Antibody Fv design against a DUF4258 domain-containing protein from Methanomicrobia

The site on this Methanomicrobia DUF4258 protein posed a problem of mixed chemistry: acidic and basic side chains lay among aromatic and aliphatic ones, mostly on strands and loops. A binder had to cover the nonpolar surface while accommodating the charges around it. All structures and binding outcomes here were computed, and none was measured.

Target: MVMIEYYKHAEDQIKERMIRKEEVEMTIKNPIEVVNGRDDRKIAHKVFDDKVLRVIYEKEDDKIIVVSAYRTNPRRYSRR

Starting Fv: VH: EVQLVESGGGLVQPGGSLRLSCAASGFTFSDKNFSWVRQAPGKGLEWVSLIRRSGATNYADSVKGRFIISRDNSKNTLYLQMNSLRAEDTAVYYCARMGFGFSMSVWGQGTTVTVSS VL: DIQLTQSPSFLSASVGDRVTITCRASQGGDSYAAWYQQKPGKAPKLLIYGTTIPKSGVPSRFSGSGSGTEFKLTISSLQPEDFATYYCQQKSRSRTFTFGQGTRLEIK

Co-folded model of the target and the binder:
Amino acid sequence: MVMIEYYKHAEDQIKERMIRKEEVEMTIKNPIEVVNGRDDRKIAHKVFDDKVLRVIYEKEDDKIIVVSAYRTNPRRYSRR
Amino acid sequence: EVQLVESGGGLVQPGGSLRLSCAASGFTFSDKNFSWVRQAPGKGLEWVSLIRRSGATNYADSVKGRFIISRDNSKNTLYLQMNSLRAEDTAVYYCARMGFGFSMSVWGQGTTVTVSS
Amino acid sequence: DIQLTQSPSFLSASVGDRVTITCRASQGGDSYAAWYQQKPGKAPKLLIYGTTIPKSGVPSRFSGSGSGTEFKLTISSLQPEDFATYYCQQKSRSRTFTFGQGTRLEIK
């Protein structure tokens, strides 16, 4: 079972950007794509309506901590 | 059981060299980042060096150019080569496995380095 | 280069007291803090990372808070085994690390 927690900054960003934790967790669990980020981070992508949710996280064993989340233009990812 | 065990400490004269080892067990060594942290007698903690899983390294200014951190993933061992040692390098040296946010989540018991004439 | 200053450097308190240790960074940046406990003759132990997240097994009386340049470790009800020195730590953007000078907590 994967435990998902949030850095404080990520919680603040999610509230400010009107992103639901459910969307963040769906993106981590069933992404359209996962790429590598800086500092051994992972970046998961998932399409919601006309936007892509981009979730940056750290993973160690069965635990995940969300670093940041934001929506971006699907044009960058719709090529797939 | 996750474990880090330092070795190689001892008494050395100023200007001398010493190599510390940190043997790791109970986890996948090649997936982790590591640091050395030291503590002079009666003093606080001082970070010394970081090596990442990529092999990239960083050093405190106080040791840059004199100390070399390295890793051997085939032996699950972290090293610290200490050259041009000074009296102020006298300390207990800990190895630490980095965790979330580059916190130091697992520590060894330490090995003592004494630099004295 | 980040400098971390803890206050107080020394604290005497009674069992059951609420204790707060403050850590101030000379500049912002990567704004997460970690907190460590060290007992005499022992290696440090991680208590809190990411400013607020307790490491597995850390008693619930320990909590972390803060943002920007000021971070706090709180012990809600001091126990005899909490007698130790506490350190805060931050990472710079260039992946160098700084510890605070430490706070020695003694029981009255």
């Amino acid at each position: 079972m994967v435990m998902i927690e949030y850095y404080k900054h990520a919680e603040d960003q999610i509230k400010e950007r009107m992103i639901r934790k459910e969307e963040v967790e769906m993106t981590i669990k069933n992404p359209i794509e996962v790429v590598n980020g800086r500092d051994d981070r992972k970046i998961a992508h998932k399409v919601f309506d006309d936007k892509v949710l981009r979730v940056i996280y750290e993973k160690e064993d069965d635990k995940i901590i969300v670093v940041s989340a934001y929506r971006t233009n699907p044009r960058r990812y719709s090529r797939r | 059981e996750v474990q880090l065990v330092e070795s190689g400490g001892g008494l050395v004269q100023p200007g001398g060299s010493l190599r510390l080892s940190c043997a790791a067990s109970g986890f996948t060594f090649s997936d982790k980042n590591f640091s050395w942290v030291r503590q002079a007698p009666g003093k606080g903690l001082e970070w010394v060096s970081l090596i990442r899983r990529s092999g990239a390294t960083n050093y405190a200014d106080s040791v840059k150019g004199r100390f070399i951190i390295s890793r051997d993933n085939s032996k699950n061992t972290l090293y610290l080569q200490m050259n041009s040692l000074r009296a102020e390098d006298t300390a207990v040296y800990y190895c630490a496995r980095m965790g979330f946010g580059f916190s130091m989540s697992v520590w060894g018991q330490g090995t003592t380095v004494t630099v004295s004439s | 280069d980040i400098q971390l200053t803890q206050s107080p450097s020394f604290l005497s308190a009674s069992v059951g007291d609420r204790v707060t240790i403050t850590c101030r960074a000379s500049q912002g940046g990567d704004s997460y803090a970690a907190w460590y406990q060290q007992k005499p003759g022992k290696a440090p132990k991680l208590l809190i990372y990411g400013t607020t997240i307790p490491k597995s097994g850390v008693p619930s009386r320990f909590s972390g808070s803060g943002s920007g340049t000021e971070f706090k470790l709180t012990i809600s009800s001091l126990q005899p085994e909490d007698f130790a020195t506490y350190y805060c730590q931050q990472k710079s953007r260039s992946r160098t690390f700084t510890f605070g000078q430490g706070t020695r907590l003694e029981i009255k």

Numbering is sequential along each chain. Binder residues are marked VH or VL, and all others belong to the target.

At the start, VH F100 in CDR-H3 packed against E58, K59, E60, K63 and I65, while VH G101 made backbone hydrogen bonds to Y7 and E58. VH K32 and VH R97 paired with E60, and VL R95 with D39. VL Y32, VL Y49 and VL I53 lay against the patch around Y7 and I65. Each round was built on, and compared with, the running best, initially this design.

Round 1 made three VH mutations: K to E at position 32, F to W at position 100 and F to Q at position 102. Predicted affinity fell sharply, and no reliable complex emerged. An acid replaced a lysine paired with E60, and two packing rings were altered, so several causes were plausible.

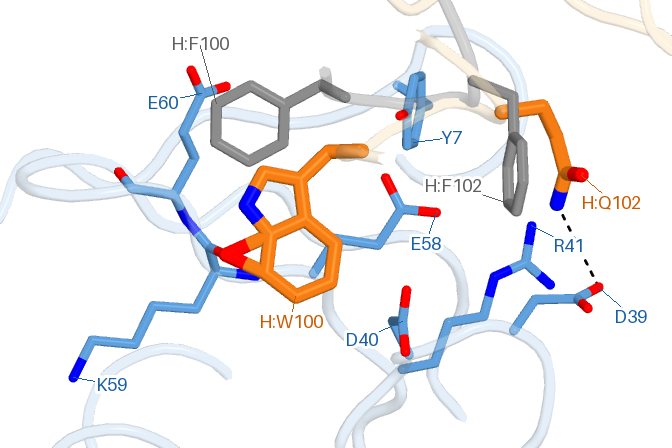
VH F to W at 100 and F to Q at 102 near target D39, E58 and E60, with old side chains gray, new ones orange and target residues blue. These views use one predicted model apiece and draw its polar contacts as dashes; only those that persist from model to model count as bonds in the text.

Round 2 combined VH R to K at position 53, VH F to N at position 100 and VL G to Q at position 50. The variant was predicted to bind far worse and could not be placed with certainty. The original residues had met D40, the E58–I65 surface and, marginally, Y7, respectively; no mutation could be singled out.

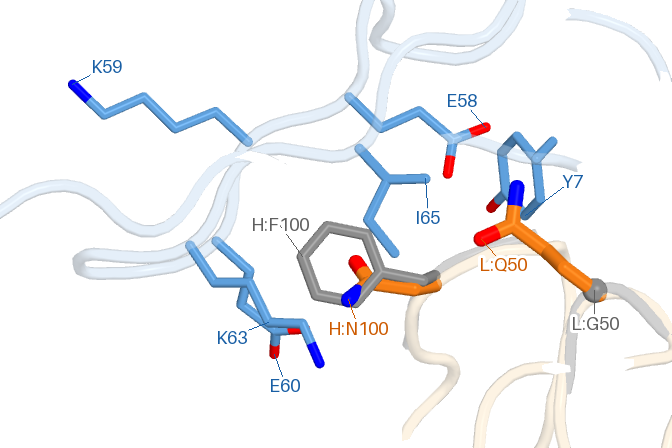
VH F to N at 100 and VL G to Q at 50, laid onto the earlier design's pose, with target Y7, E58 and I65.

In round 3, VH R to K at position 52 came with VL I to V at position 53, and predicted affinity was lower. VH K52 grazed D40 instead of D39. The shorter VL V53 kept Y7 but lost I65, and the VL R95–D39 salt bridge disappeared, although VH K32 gained one with D61. Either loss may have contributed.

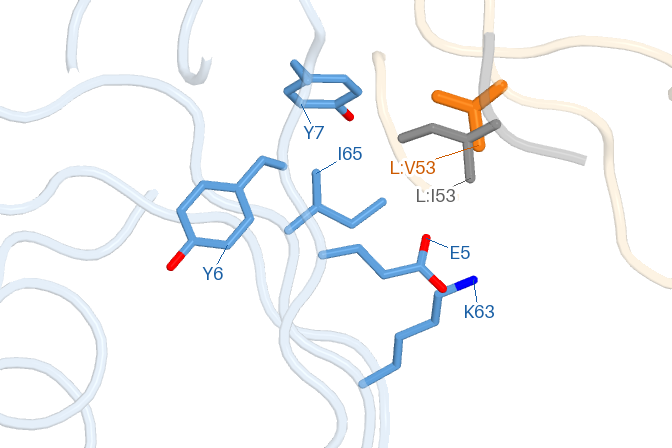
VL I to V at 53 with target Y7 and I65.

Round 4 changed only VL G to S at position 50, with a strongly negative predicted effect. This CDR-L2 glycine had only brushed Y7, yet serine left the binding mode unresolved. Perhaps there was no room for a side chain, or the loop needed glycine's backbone freedom.

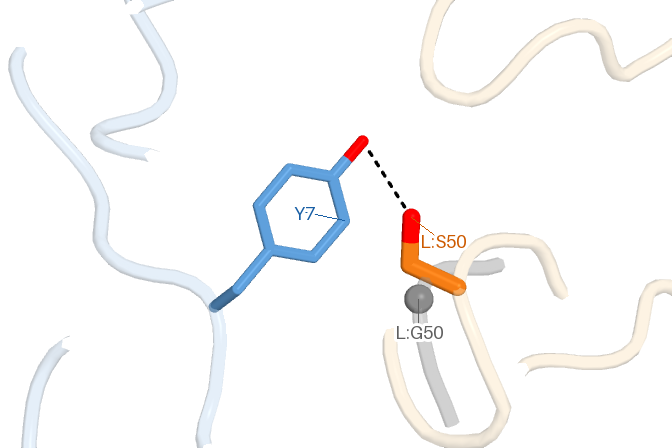
VL G to S at 50 beside target Y7.

Round 5 introduced VH K to F at position 32, VH G to L at position 101 and VL I to T at position 53. Together they were expected to reduce affinity. VH F32 rested on E60 without a salt bridge, and VH L101 traded the Y7 hydrogen bond for packing while keeping the E58 bond. VL T53 made no lasting contact, and VL Y49 lost K63 and I65. New VH contacts with E60, D61 and I64 apparently did not compensate.

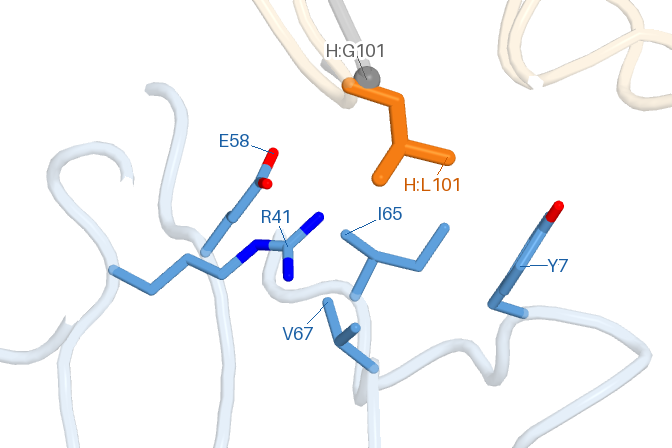
VH G to L at 101 with target Y7, R41 and E58.

Round 6 tried VH G to Y at position 101, and predicted affinity dropped steeply. No dependable complex formed in the model. Where the glycine backbone had bonded to Y7 and E58, a large rigid ring probably did not fit.

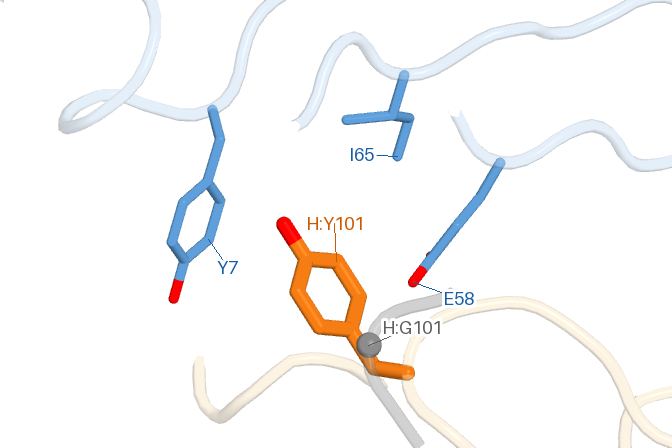
VH G to Y at 101 with target Y7, E58 and I65.

Round 7 joined VH F to Y at position 100, VL Y to G at position 32 and VL G to A at position 50. Predicted affinity was much lower, with the docking uncertain. The set added a hydroxyl to a packed ring, removed the ring lying on Y7 and H9, and replaced the glycine already found sensitive.

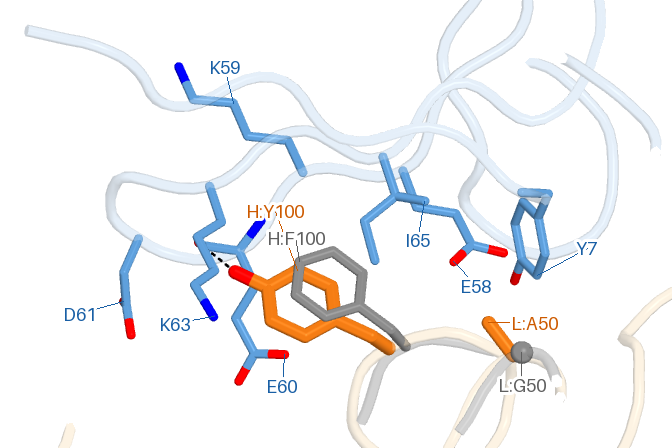
VH F to Y at 100 and VL G to A at 50 with target Y7, E60 and I65.

Round 8, VH G to D at position 101, was predicted to bind far worse. The Fv had no settled placement. The glycine had bonded to E58, so aspartate plausibly put one negative charge against another.

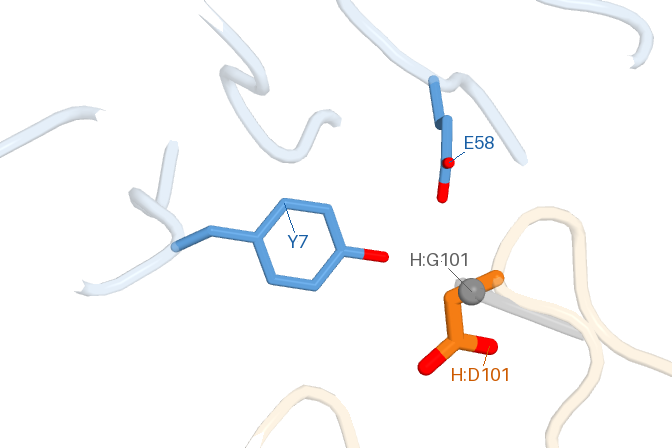
VH G to D at 101, laid onto the earlier design's pose, with target Y7 and E58.

With VH F to K at position 100 in round 9, predicted affinity fell heavily. No trustworthy structure resulted, despite the nearby acids E58 and E60. Phenylalanine had also packed on K59, K63 and I65, suggesting that this spot rewarded a flat nonpolar face more than a positive charge.

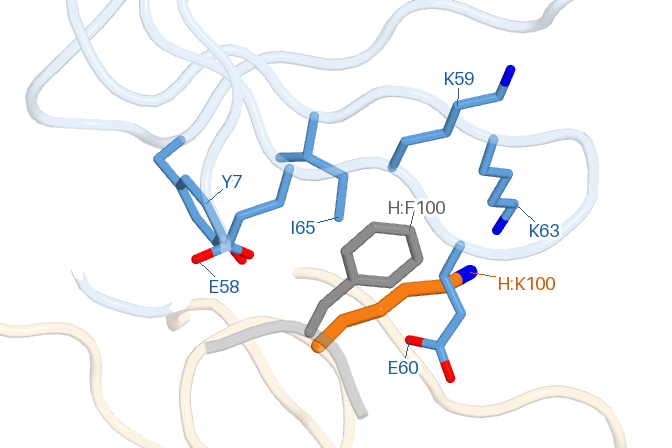
VH F to K at 100 with target E58, E60, K63 and I65.

Round 10 made VH G to N at position 101, leaving predicted affinity about the same, so glycine stayed. Asparagine kept the backbone bond to E58 and packed on Y7 instead of bonding to it. Its similarity in size to aspartate pointed to charge as the trouble in round 8.

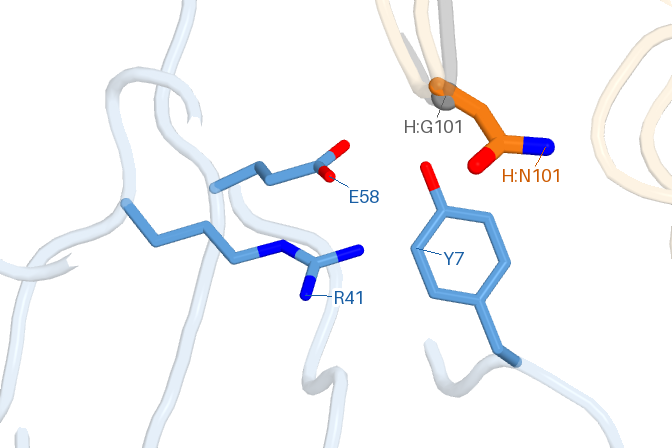
VH G to N at 101 with target Y7, R41 and E58.

In round 11, VL R to T at position 95 had an essentially neutral predicted effect and was not kept. The CDR-L3 salt bridge to D39 dwindled to a glancing contact, and VL D30 came near that acid, while VH K32 gained D61. The lost bridge was either worth little or offset.

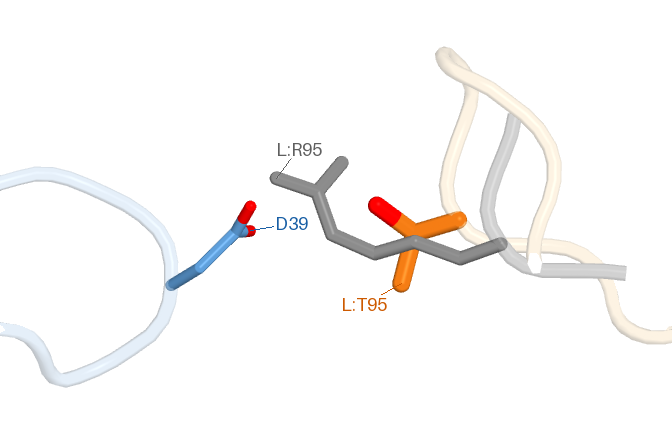
VL R to T at 95 beside target D39.

Round 12 combined VH G to N at position 99, VH F to L at position 100 and VL Y to K at position 32. The set was expected to reduce affinity greatly, and the model found no clear arrangement. Two packing rings were removed and a glycine skimming E60 was enlarged, with their effects inseparable.

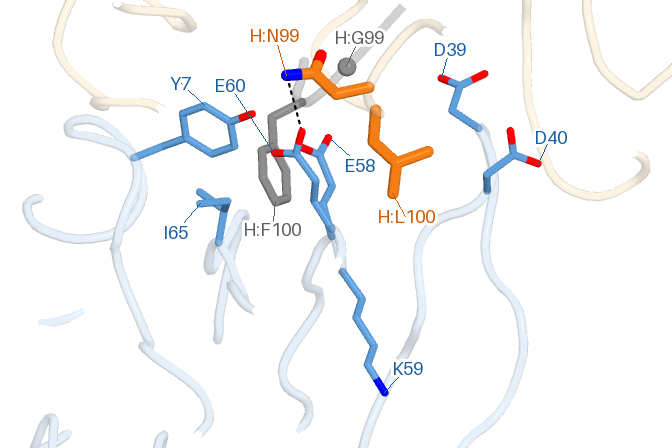
VH G to N at 99 and F to L at 100 with target E58, E60 and I65.

Round 13 paired VH F to D at position 100 with VL Y to D at position 49, and predicted affinity was far lower. The complex was again ill defined. Both rings had packed on I65, and the framework tyrosine had hydrogen-bonded to K63. Small acids probably covered this surface poorly, and VH D100 risked repulsion from E58 and E60.

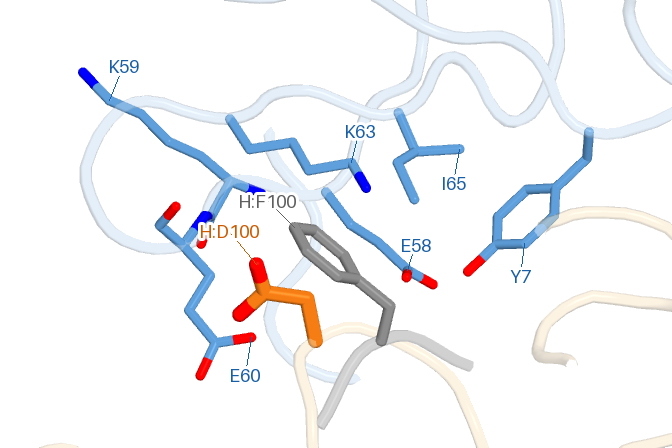
VH F to D at 100, laid onto the earlier design's pose, with target E58, E60 and I65.

Round 14 changed VL I to K at position 53. Predicted affinity rose sharply, and this became the running best. Lysine preserved the isoleucine's packing on Y7 and I65, adding a salt bridge to E5 and a hydrogen bond to the Y6 backbone. Its hydrocarbon stem apparently covered the patch while its amine reached polar partners beyond the range of isoleucine, valine or threonine.

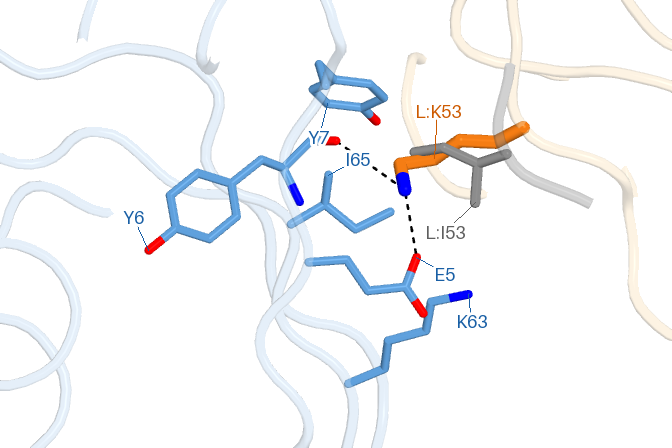
VL I to K at 53 with target E5, Y6, Y7 and I65.

Round 15 added VL Y to F at position 32 and VL R to D at position 93. The predicted effect was positive, and both were carried forward. Either ring at VL 32 packed on Y7, and neither residue at VL 93 held a persistent contact. VH F102 gained packing on R41, while VH K32 went from a salt bridge with E60 to packing on it. These shifts did not clearly explain the gain.

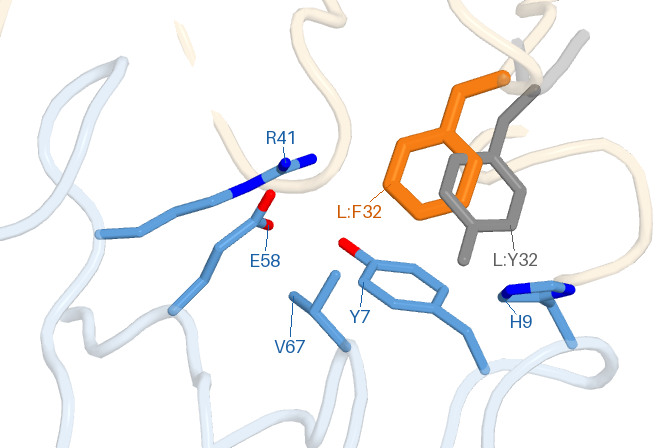
VL Y to F at 32 with target Y7, H9 and R41.

Round 16 tested VH K to R at position 32. Predicted affinity hardly moved, and the running best stood. Arginine bridged both E60 and D61 where lysine had bridged only D61, and VH F100 gained a backbone bond to E60. Extra contacts did not guarantee a predicted benefit.

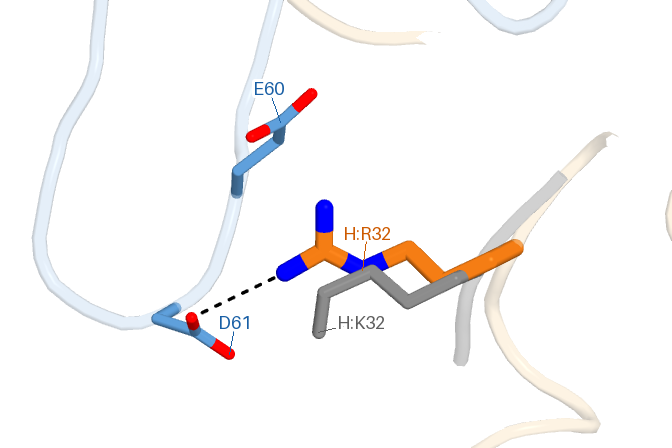
VH K to R at 32 with target E60 and D61.

Round 17 brought together VH K to R at position 32, VH F to W at position 102 and VL R to Y at position 95. The variant was predicted to bind better and became the running best. VH R32 again bridged E60 and D61. VH W102 packed on D39 and D40 rather than D39 and R41, and hydrogen-bonded to the D39 backbone. VL Y95, replacing an arginine that by then lacked a stable contact, packed on D39 and bonded to its side chain and backbone. Both new rings could donate hydrogen bonds, and since VH R32 alone had been neutral, one or both probably mattered.

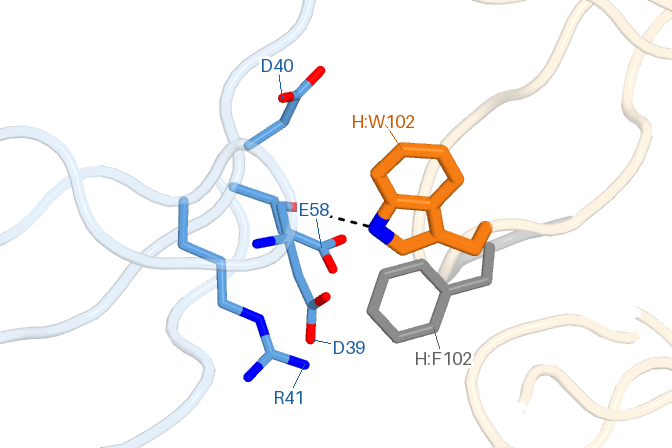
VH F to W at 102 with target D39, D40 and R41.

In round 18, VL K to R at position 53 left predicted affinity roughly level, and lysine was retained. Arginine preserved the contacts with E5, Y6, Y7 and I65 and also packed on E5, but brought its charge close to K63. Either long cation seemed to suit the position.

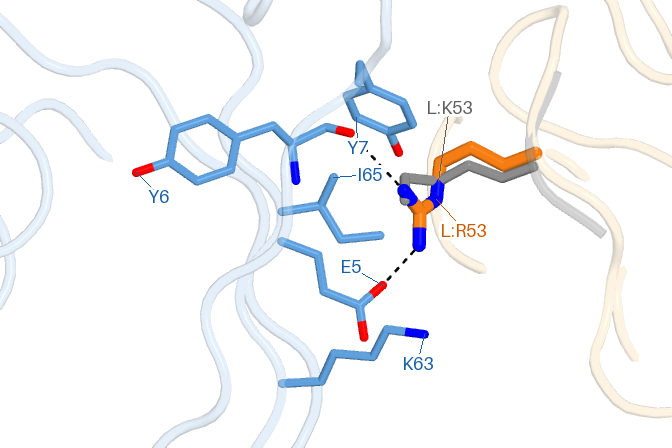
VL K to R at 53 with target E5, Y7, K63 and I65.

The overall best was the round 17 design, predicted to bind far better than the start, with a well-defined modelled interface. It carried VH R32 and W102, and VL F32, K53, D93 and Y95.

Final Fv: VH: EVQLVESGGGLVQPGGSLRLSCAASGFTFSDRNFSWVRQAPGKGLEWVSLIRRSGATNYADSVKGRFIISRDNSKNTLYLQMNSLRAEDTAVYYCARMGFGWSMSVWGQGTTVTVSS VL: DIQLTQSPSFLSASVGDRVTITCRASQGGDSFAAWYQQKPGKAPKLLIYGTTKPKSGVPSRFSGSGSGTEFKLTISSLQPEDFATYYCQQKSDSYTFTFGQGTRLEIK

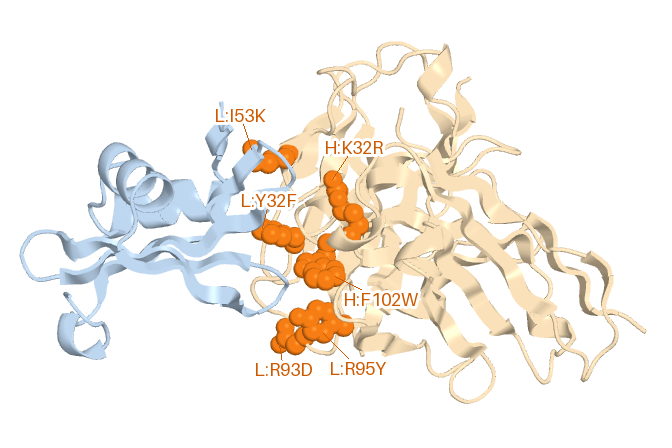
The whole final complex, with the target pale blue, the binder pale orange and side chains differing from the start as orange spheres.

The predictions favored a nonpolar core with charged partners at its edges. Phenylalanine at VH 100 covered the E58–I65 surface, and VL F32 and VL Y49 packed on Y7. A long cation at VL 53, spanning Y7 and I65 to reach E5, gave the clearest isolated gain. Lysine or arginine at VH 32 suited E60 and D61. At the D39–D40 loop, hydrogen-bonding aromatics at VH 102 and VL 95 were favored in combination, alongside VL K91 on D39 and VH N33 and VH R53 on D40.

The predictions argued for keeping glycine at VL 50 and glycine or asparagine at VH 101, avoiding an acid or a bulky ring there. Every variant that replaced VH F100 was predicted to bind far worse, though only lysine was tested alone.